# Mutations in a nanobody directed at a helical surface of a Vulcanisaeta protein

A site built from helices poses a problem of fit: a binder must cover uneven nonpolar patches while accommodating the charged and polar groups among them. Here the site belonged to an aldehyde ferredoxin oxidoreductase C-terminal domain-containing protein from Vulcanisaeta, and the binder was a nanobody. All structures and outcomes were computed rather than measured, and real binding may differ.

Target sequence: MPLSTPPEPRDIKERILKRKGACSGSGCDAFAVWFGNEVAKYLWDHWGRELSRSGINWQKFLAILGNHTQELIDWAIRGTLSWDELLKIILGDTSIGATSTERRGGGILNYLG

Starting nanobody: QVQLVESGGGMVQPGGSLRLSCAASGFTVSDSYLSWVRRAPGKGPEWVSTIFDGEGPTSYAESVEGRFTISRDNAKNTLYLQMNSLKPEDTALYYCAKVRYIGFFFNFEYWGQGTQVTVSS

The predicted pose of the binder on its target:
Amino acid sequence: MPLSTPPEPRDIKERILKRKGACSGSGCDAFAVWFGNEVAKYLWDHWGRELSRSGINWQKFLAILGNHTQELIDWAIRGTLSWDELLKIILGDTSIGATSTERRGGGILNYLG
Amino acid sequence: QVQLVESGGGMVQPGGSLRLSCAASGFTVSDSYLSWVRRAPGKGPEWVSTIFDGEGPTSYAESVEGRFTISRDNAKNTLYLQMNSLKPEDTALYYCAKVRYIGFFFNFEYWGQGTQVTVSS
């Protein structure tokens, strides 16, 4: 069963840019959490049933998305990656249970820098 | 040894308020990233809110921002979720979780069994 191609969530993208421009200090960590969760929720609403049938639960899905944090930034903030390209990259990732590096300090600023 | 126990759920009318509690043991809440997550019947999990360690910055899903407040009481080692202006779509099993962030995303390290919130007239 092929996964759907959800439309670009332009309202979320606009809010990402606005909140990124307004964050400072530890507020940018809160922005990063919000950003990641809003995108994850949007994609899971479209794909969650099919992913679950394939053995990918919510936690594994978040790990997969975490591996693509730079592509999420390129799509939403830098504008150098289209939504369709982002979806192809995420859908091409078949890593189940892949371990992502734990982030300490710096948070989203390391990715945005 | 890590344990999280949610309480405070119940049945309320639209527009009402509830305060959920999450009693933690085996770790210190002020040193941890803690989240509320909810699961409505037949739906996947939905992140609600996160409070960070230390100074305690907070983050909320758009669907609850302005209505819900996450907080903690370090002396009681307890996390709270104050829910105001409740709507039927807030009906869900609510659980708290000790989380670890990887990039923008989190994994649950530990979570409780949840407390049911039902909003209906």

Numbering is sequential along each chain and follows no antibody scheme. Each mutant was made from the running best, initially the starting nanobody, and mutations were carried forward only where stated.

## Ser59Leu, Arg100Tyr and Phe108Tyr

Ser59 in CDR2 hydrogen-bonded to the backbone of target Ala30. In CDR3, Arg100 had no steady partner and Phe108 contacted target Gln59. The mutant was predicted to bind worse. It had no reliable pose, leaving the cause unresolved, although leucine cannot supply serine's hydroxyl.

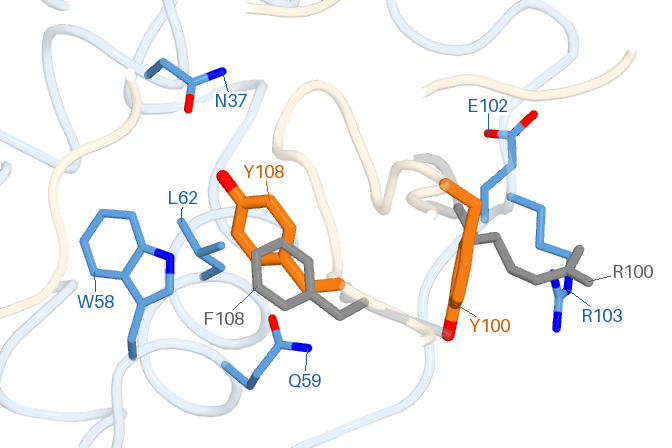
Phe108Tyr and Arg100Tyr, with old side chains in gray, new ones in orange, and target residues including Trp58, Gln59 and Leu62 in blue. The close-ups each come from a single predicted structure, whose polar contacts are dashed; the discussion ignores those that don't recur across predictions.

## Phe105Gln and Phe106Leu

In CDR3, Phe105 lay against target Gly36, Leu62, Leu65, Gly66 and Leu72, and Phe106 against target Asn37. Replacing both was predicted to destabilize the complex. No dependable arrangement emerged; polar glutamine probably suited the leucine-lined patch poorly.

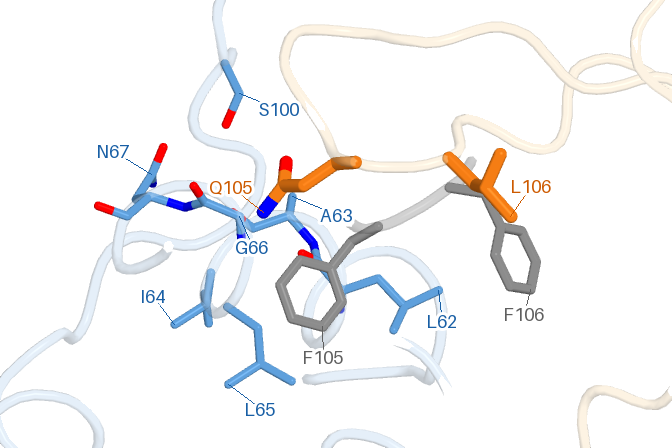
Phe105Gln and Phe106Leu, overlaid on the earlier pose, with target Leu62, Leu65 and Gly66.

## Gly103Asp and Phe105Thr

Gly103 in CDR3 grazed target Thr69, while Phe105 occupied the leucine-lined patch. These mutations were predicted to be deleterious. The binder's placement became uncertain, perhaps because threonine was too small to replace the ring or because aspartate brought charge near a nonpolar surface.

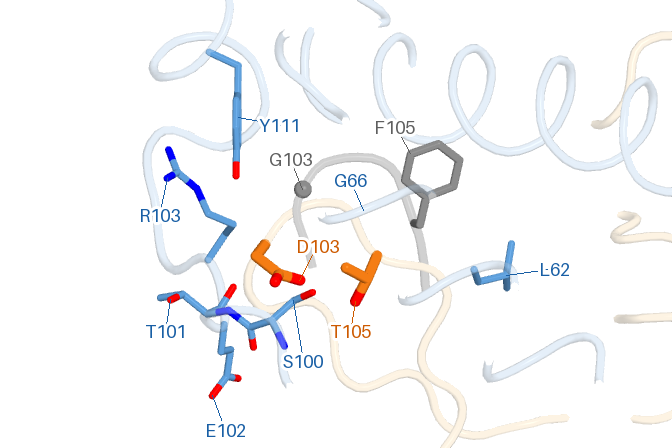
Phe105Thr and Gly103Asp, overlaid on the earlier pose, with target Leu62, Gly66 and Glu102.

## Thr50Phe, Tyr101Asn and Asn107Tyr

Target Val33 was touched lightly by Thr50 in CDR2 and more fully by Tyr101 in CDR3, while binder Asn107 skimmed target Gln59. Predicted binding worsened. Without a trustworthy pose, the contacts offered no explanation.

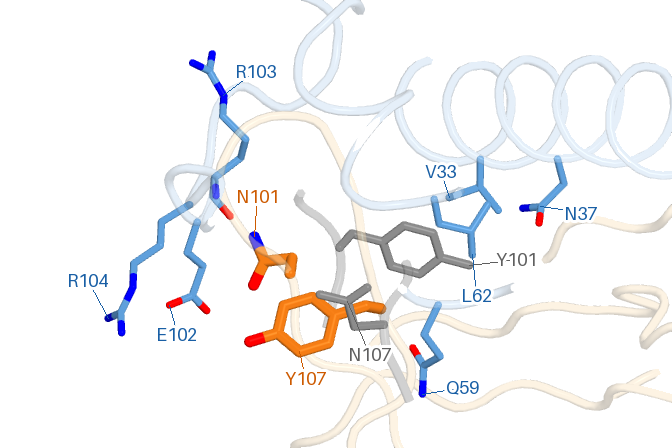
Asn107Tyr and Tyr101Asn, overlaid on the earlier pose, with target Val33, Asn37 and Gln59.

## Phe52Leu and Phe108Tyr

Phe52 in CDR2 covered target Asp29, Ala30 and Val33. Binder Phe108 rested on target Gln59 and made a backbone hydrogen bond to it. The pair was predicted to stabilize the complex greatly and gave the new running best.

Tyr108 kept that bond and reached target Leu62. Leu52 retained only target Asp29, but binder Thr50 settled against target Val33, and framework Glu62 gained a salt bridge to target Arg19. The smaller leucine may have allowed closer seating, although neither mutation was tested alone.

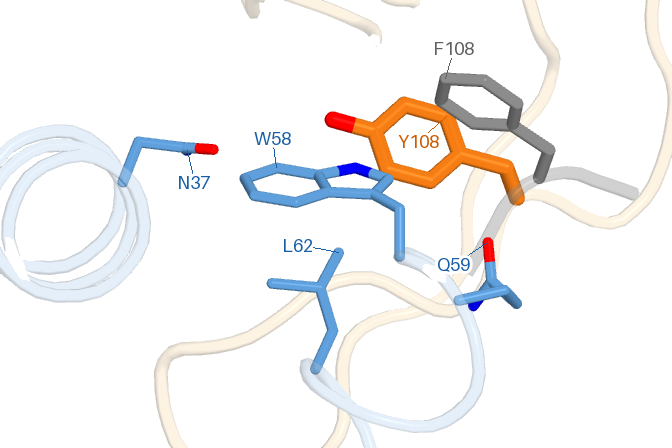
Phe108Tyr with target Asn37, Trp58, Gln59 and Leu62.

## Tyr33Ser, Ile102Leu and Phe104Val

Tyr33 in CDR1 made no lasting contact. In CDR3, Ile102 met target Ala63 and Gly66, and Phe104 met target Ala32, Phe35, Thr69, Ile73 and Ile108. This mutant was predicted to bind better and became the running best.

Ser33 remained free, and Leu102 touched the target only lightly. Val104 lost target Ile73 and a backbone hydrogen bond to target Thr69, but gained target Gly36. A compact side chain may have fitted better between the helices, though its contribution was not isolated.

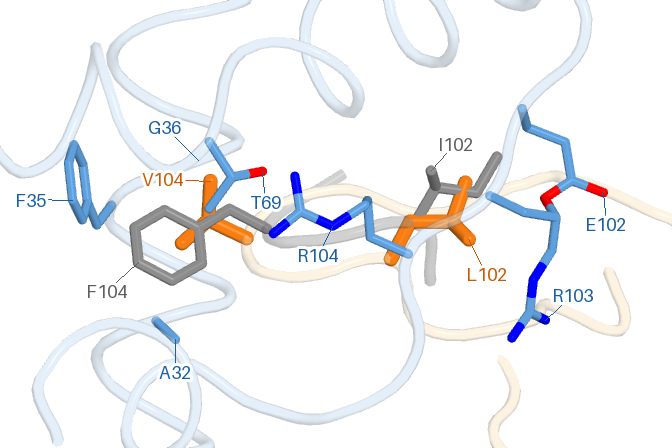
Phe104Val and Ile102Leu with target Ala32, Phe35, Gly36 and Thr69.

## Ser59Leu and Gly103Pro

Binder Ser59 hydrogen-bonded to the target backbone at Ala30 and Trp34, and binder Gly103 brushed target Thr69 and Gly106. The mutations were predicted to be strongly deleterious. No credible pose remained, possibly because leucine removed the hydrogen bonds or proline restricted the CDR3 backbone.

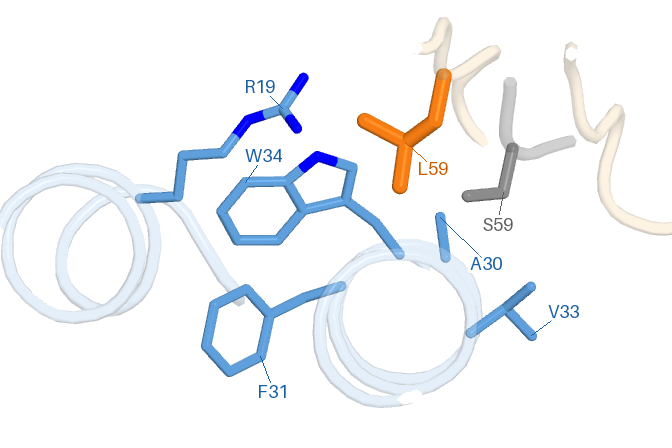
Ser59Leu with target Ala30, Val33 and Trp34.

## Leu102Asp and Phe105Tyr

Binder Leu102 grazed target Gly66 and Thr69, whereas Phe105 nestled among target Gly36, Ala40, Leu65, Gly66 and Leu72. Much worse binding was predicted. The pose shifted: Asp102 found no steady partner, Tyr105 made only glancing contacts, and binder Val104 lost much of its packing. The nonpolar patch may have tolerated an added hydroxyl poorly, although the new charge could also have contributed.

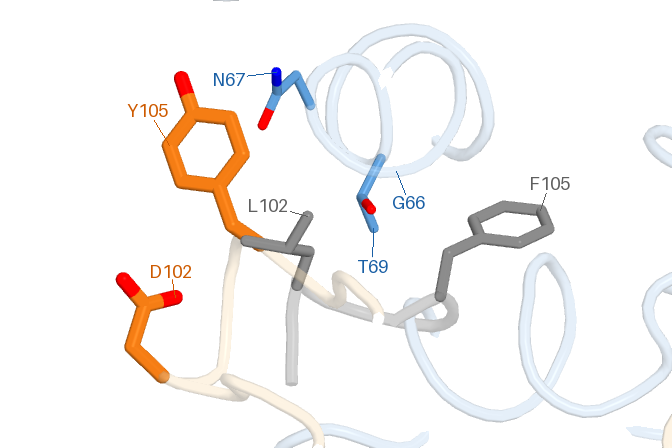
Phe105Tyr and Leu102Asp with target Gly66, Asn67 and Thr69, the old binder overlaid on the new pose.

## Leu52Val, Glu55Gln and Phe106Ile

Binder Leu52 contacted target Asp29 and Val33, Glu55 just reached target Ser26, and Phe106 leaned on target Val33. The combination was predicted to destabilize the complex markedly. Val52 exchanged target Val33 for Ala30, while Gln55 and Ile106 kept the same partners. Binder Val37, Ser59 and Val104 each lost packing, suggesting a disturbance that spread across the interface.

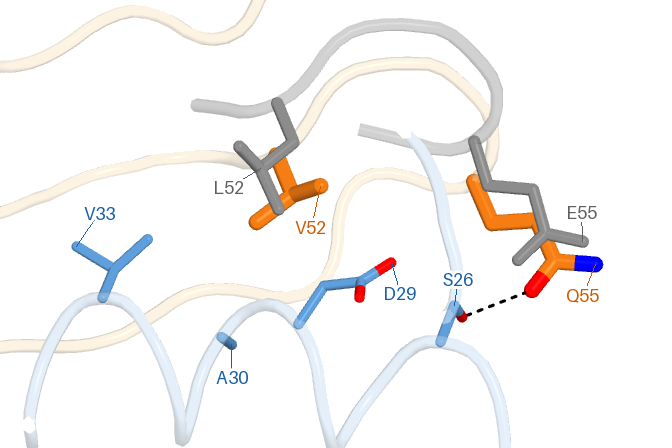
Leu52Val and Glu55Gln with target Ser26, Asp29, Ala30 and Val33.

## Glu55Gly and Tyr101Leu

Binder Glu55 lay at the edge of target Ser26, and Tyr101 rested on target Gly107. These mutations were predicted to be neutral and were not retained. Gly55 made no steady contact and Leu101 only brushed target Val33, suggesting that neither original side chain was essential at this stage.

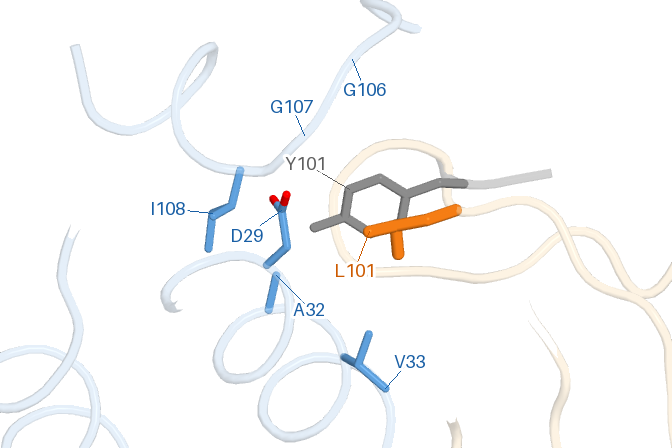
Tyr101Leu with target Asp29, Ala32, Val33 and Gly107.

## Gly103Trp, Val104Met and Phe106Trp

Binder Gly103 sat beside target Thr69, Val104 filled the hollow around target Phe35, and Phe106 touched target Val33. Enlarging all three was predicted to weaken binding. In a shifted pose, Trp103 and Met104 reached target Ile73, and Trp106 met target Gly36, Asn37 and Leu62. However, binder Val37 and Tyr108 both left target Trp58, so the added bulk probably displaced useful packing.

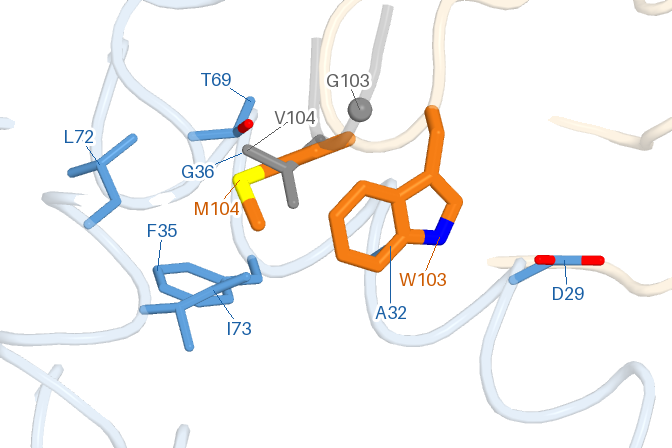
Val104Met and Gly103Trp with target Ala32, Phe35, Thr69 and Ile73.

## Tyr101Met and Phe106Leu

Binder Tyr101 lay on target Gly107, and Phe106 on target Val33. The pair was predicted to be beneficial and was carried into the running best. Met101 now covered target Ala32 and Val33, and Leu106 kept its predecessor's contact. Flexible methionine may have followed the helix surface better than a rigid ring, though either mutation could have supplied the gain.

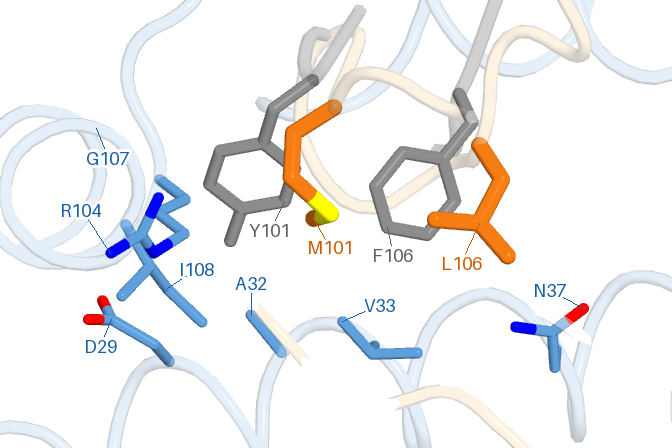
Tyr101Met and Phe106Leu with target Ala32, Val33 and Gly107.

## Glu55Asp and Ser59Met

Binder Glu55 now hydrogen-bonded to target Ser26, and Ser59 to the backbone of target Ala30. The mutant was predicted to bind far worse. Both bonds disappeared, although Met59 lay against target Ala30 and Val33. Aspartate was probably too short to reach, and nonpolar contact apparently did not replace the serine's bond.

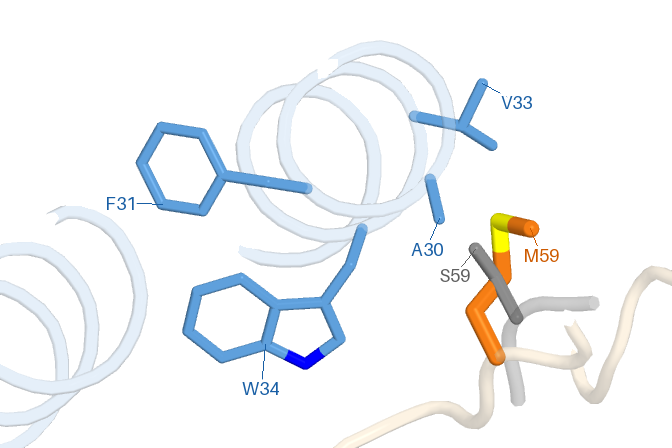
Ser59Met with target Ala30, Phe31, Val33 and Trp34.

## Thr50Met, Met101Tyr and Phe105Gln

Binder Thr50 and Met101 shared target Val33, while Phe105 occupied the patch around target Leu65 and Leu72. A large destabilization was predicted. The binder could not be placed reliably. Loss of the Phe105 ring was a plausible cause, as in earlier mutants, but the other mutations may have added to it.

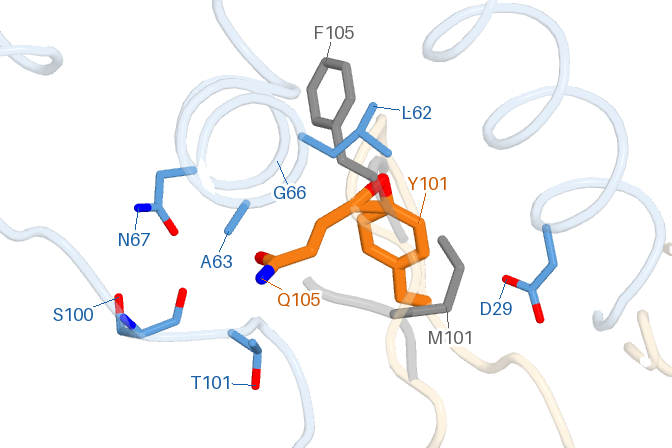
Phe105Gln and Met101Tyr with target Asp29, Leu62 and Gly66.

## Glu55Ser, Met101Arg and Val104Phe

Binder Glu55 bonded to target Ser26, Met101 covered target Ala32 and Val33, and Val104 sat in its hollow. The prediction was for worse binding. Arg101 formed a salt bridge with target Asp29, but Ser55 lost the hydrogen bond, and Phe104 traded target Gly36 and Ile108 for Leu72 and Ile73. Binder Leu52 and Ser59 also left target Val33. The new charge pair apparently could not offset these changes.

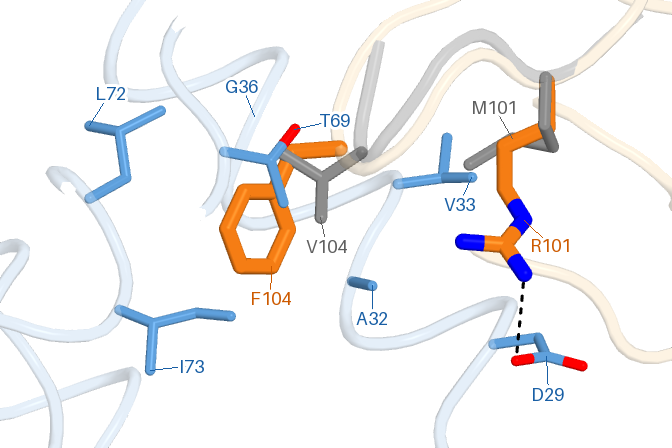
Val104Phe and Met101Arg with target Asp29, Val33, Leu72 and Ile73.

## Pro57His and Gly103Arg

Pro57 in CDR2 rested on target Ser26, and binder Gly103 skimmed target Thr69. Together the mutations were predicted to be deleterious. His57 hydrogen-bonded to target Ser26 and Arg103 lay along target Thr69, but binder Ser59 lost its bond to target Ala30. The larger side chains may have nudged CDR2 out of register.

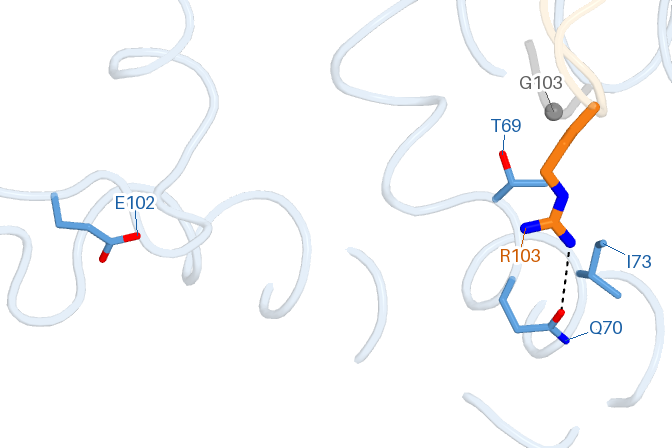
Gly103Arg with target Thr69, Gln70, Ile73 and Glu102.

## Glu55Asn, Ser59Gly and Gly103Ala

Binder Glu55 and Ser59 hydrogen-bonded to target Ser26 and Ala30, respectively, and Gly103 lightly touched target Thr69. This mutant was predicted to bind worse. Ala103 gained packing against target Thr69 and Tyr111, but Asn55 and Gly59 had no steady partners. The missing hydrogen bonds probably outweighed the added methyl contact.

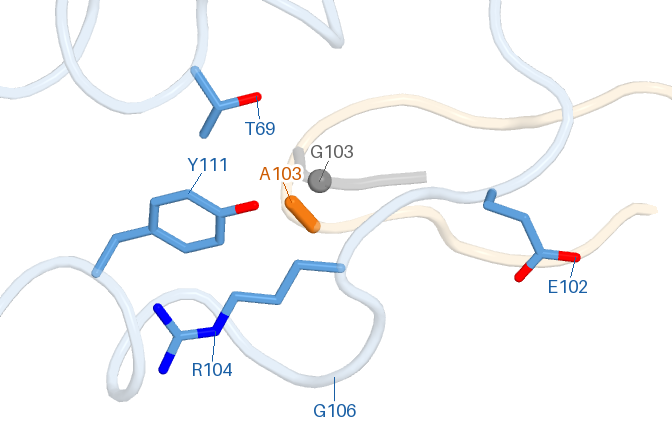
Gly103Ala with target Thr69, Gly106 and Tyr111.

## The best design and what the predictions favor

The best design arose from the Tyr101Met and Phe106Leu mutant and also carried Tyr33Ser, Phe52Leu, Ile102Leu, Phe104Val and Phe108Tyr. It was predicted to bind far better than the starting nanobody, with a confidently modelled interface.

Final nanobody: QVQLVESGGGMVQPGGSLRLSCAASGFTVSDSSLSWVRRAPGKGPEWVSTILDGEGPTSYAESVEGRFTISRDNAKNTLYLQMNSLKPEDTALYYCAKVRMLGVFLNYEYWGQGTQVTVSS

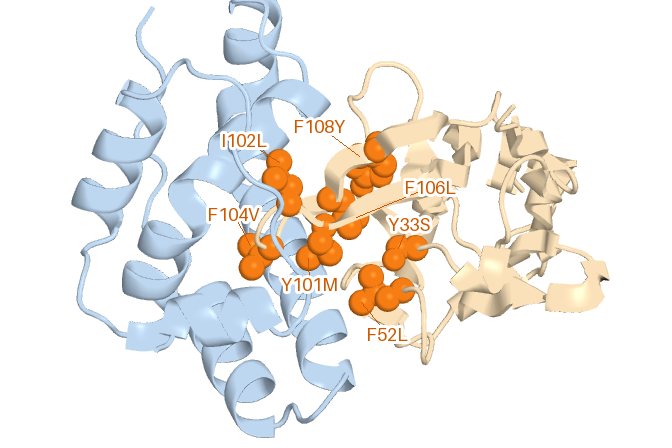
The final complex, with the target in pale blue, the binder in pale orange and side chains that differ from the start as orange spheres.

The predictions favor a nonpolar CDR3 whose side chains match the available space. Phe105 suits the patch around target Leu65 and Leu72, and compact Val104 suits the hollow at target Ala32, Phe35 and Gly36. Medium-sized Thr50, Leu52, Met101 and Leu106 surround target Val33 alongside framework Trp47. Aromatic Tyr108 joins framework Val37, Pro45 and Trp111 on target Trp58.

Around this core, they favor precise polar contacts: small, hydroxyl-bearing Ser59 at the backbone of target Ala30, and acidic framework Glu62 and Glu65 at the basic patch of target Arg15 and Arg19. Binder Glu55 reaches target Ser26, although glycine there was tolerated in an earlier design.

They disfavor polar replacements for binder Phe105, any tested replacement of Ser59 or Gly103, and extra bulk at binder position 50. New contacts did not make up for displacing established ones. Because mutations always came in groups, each of these positional preferences remains an inference.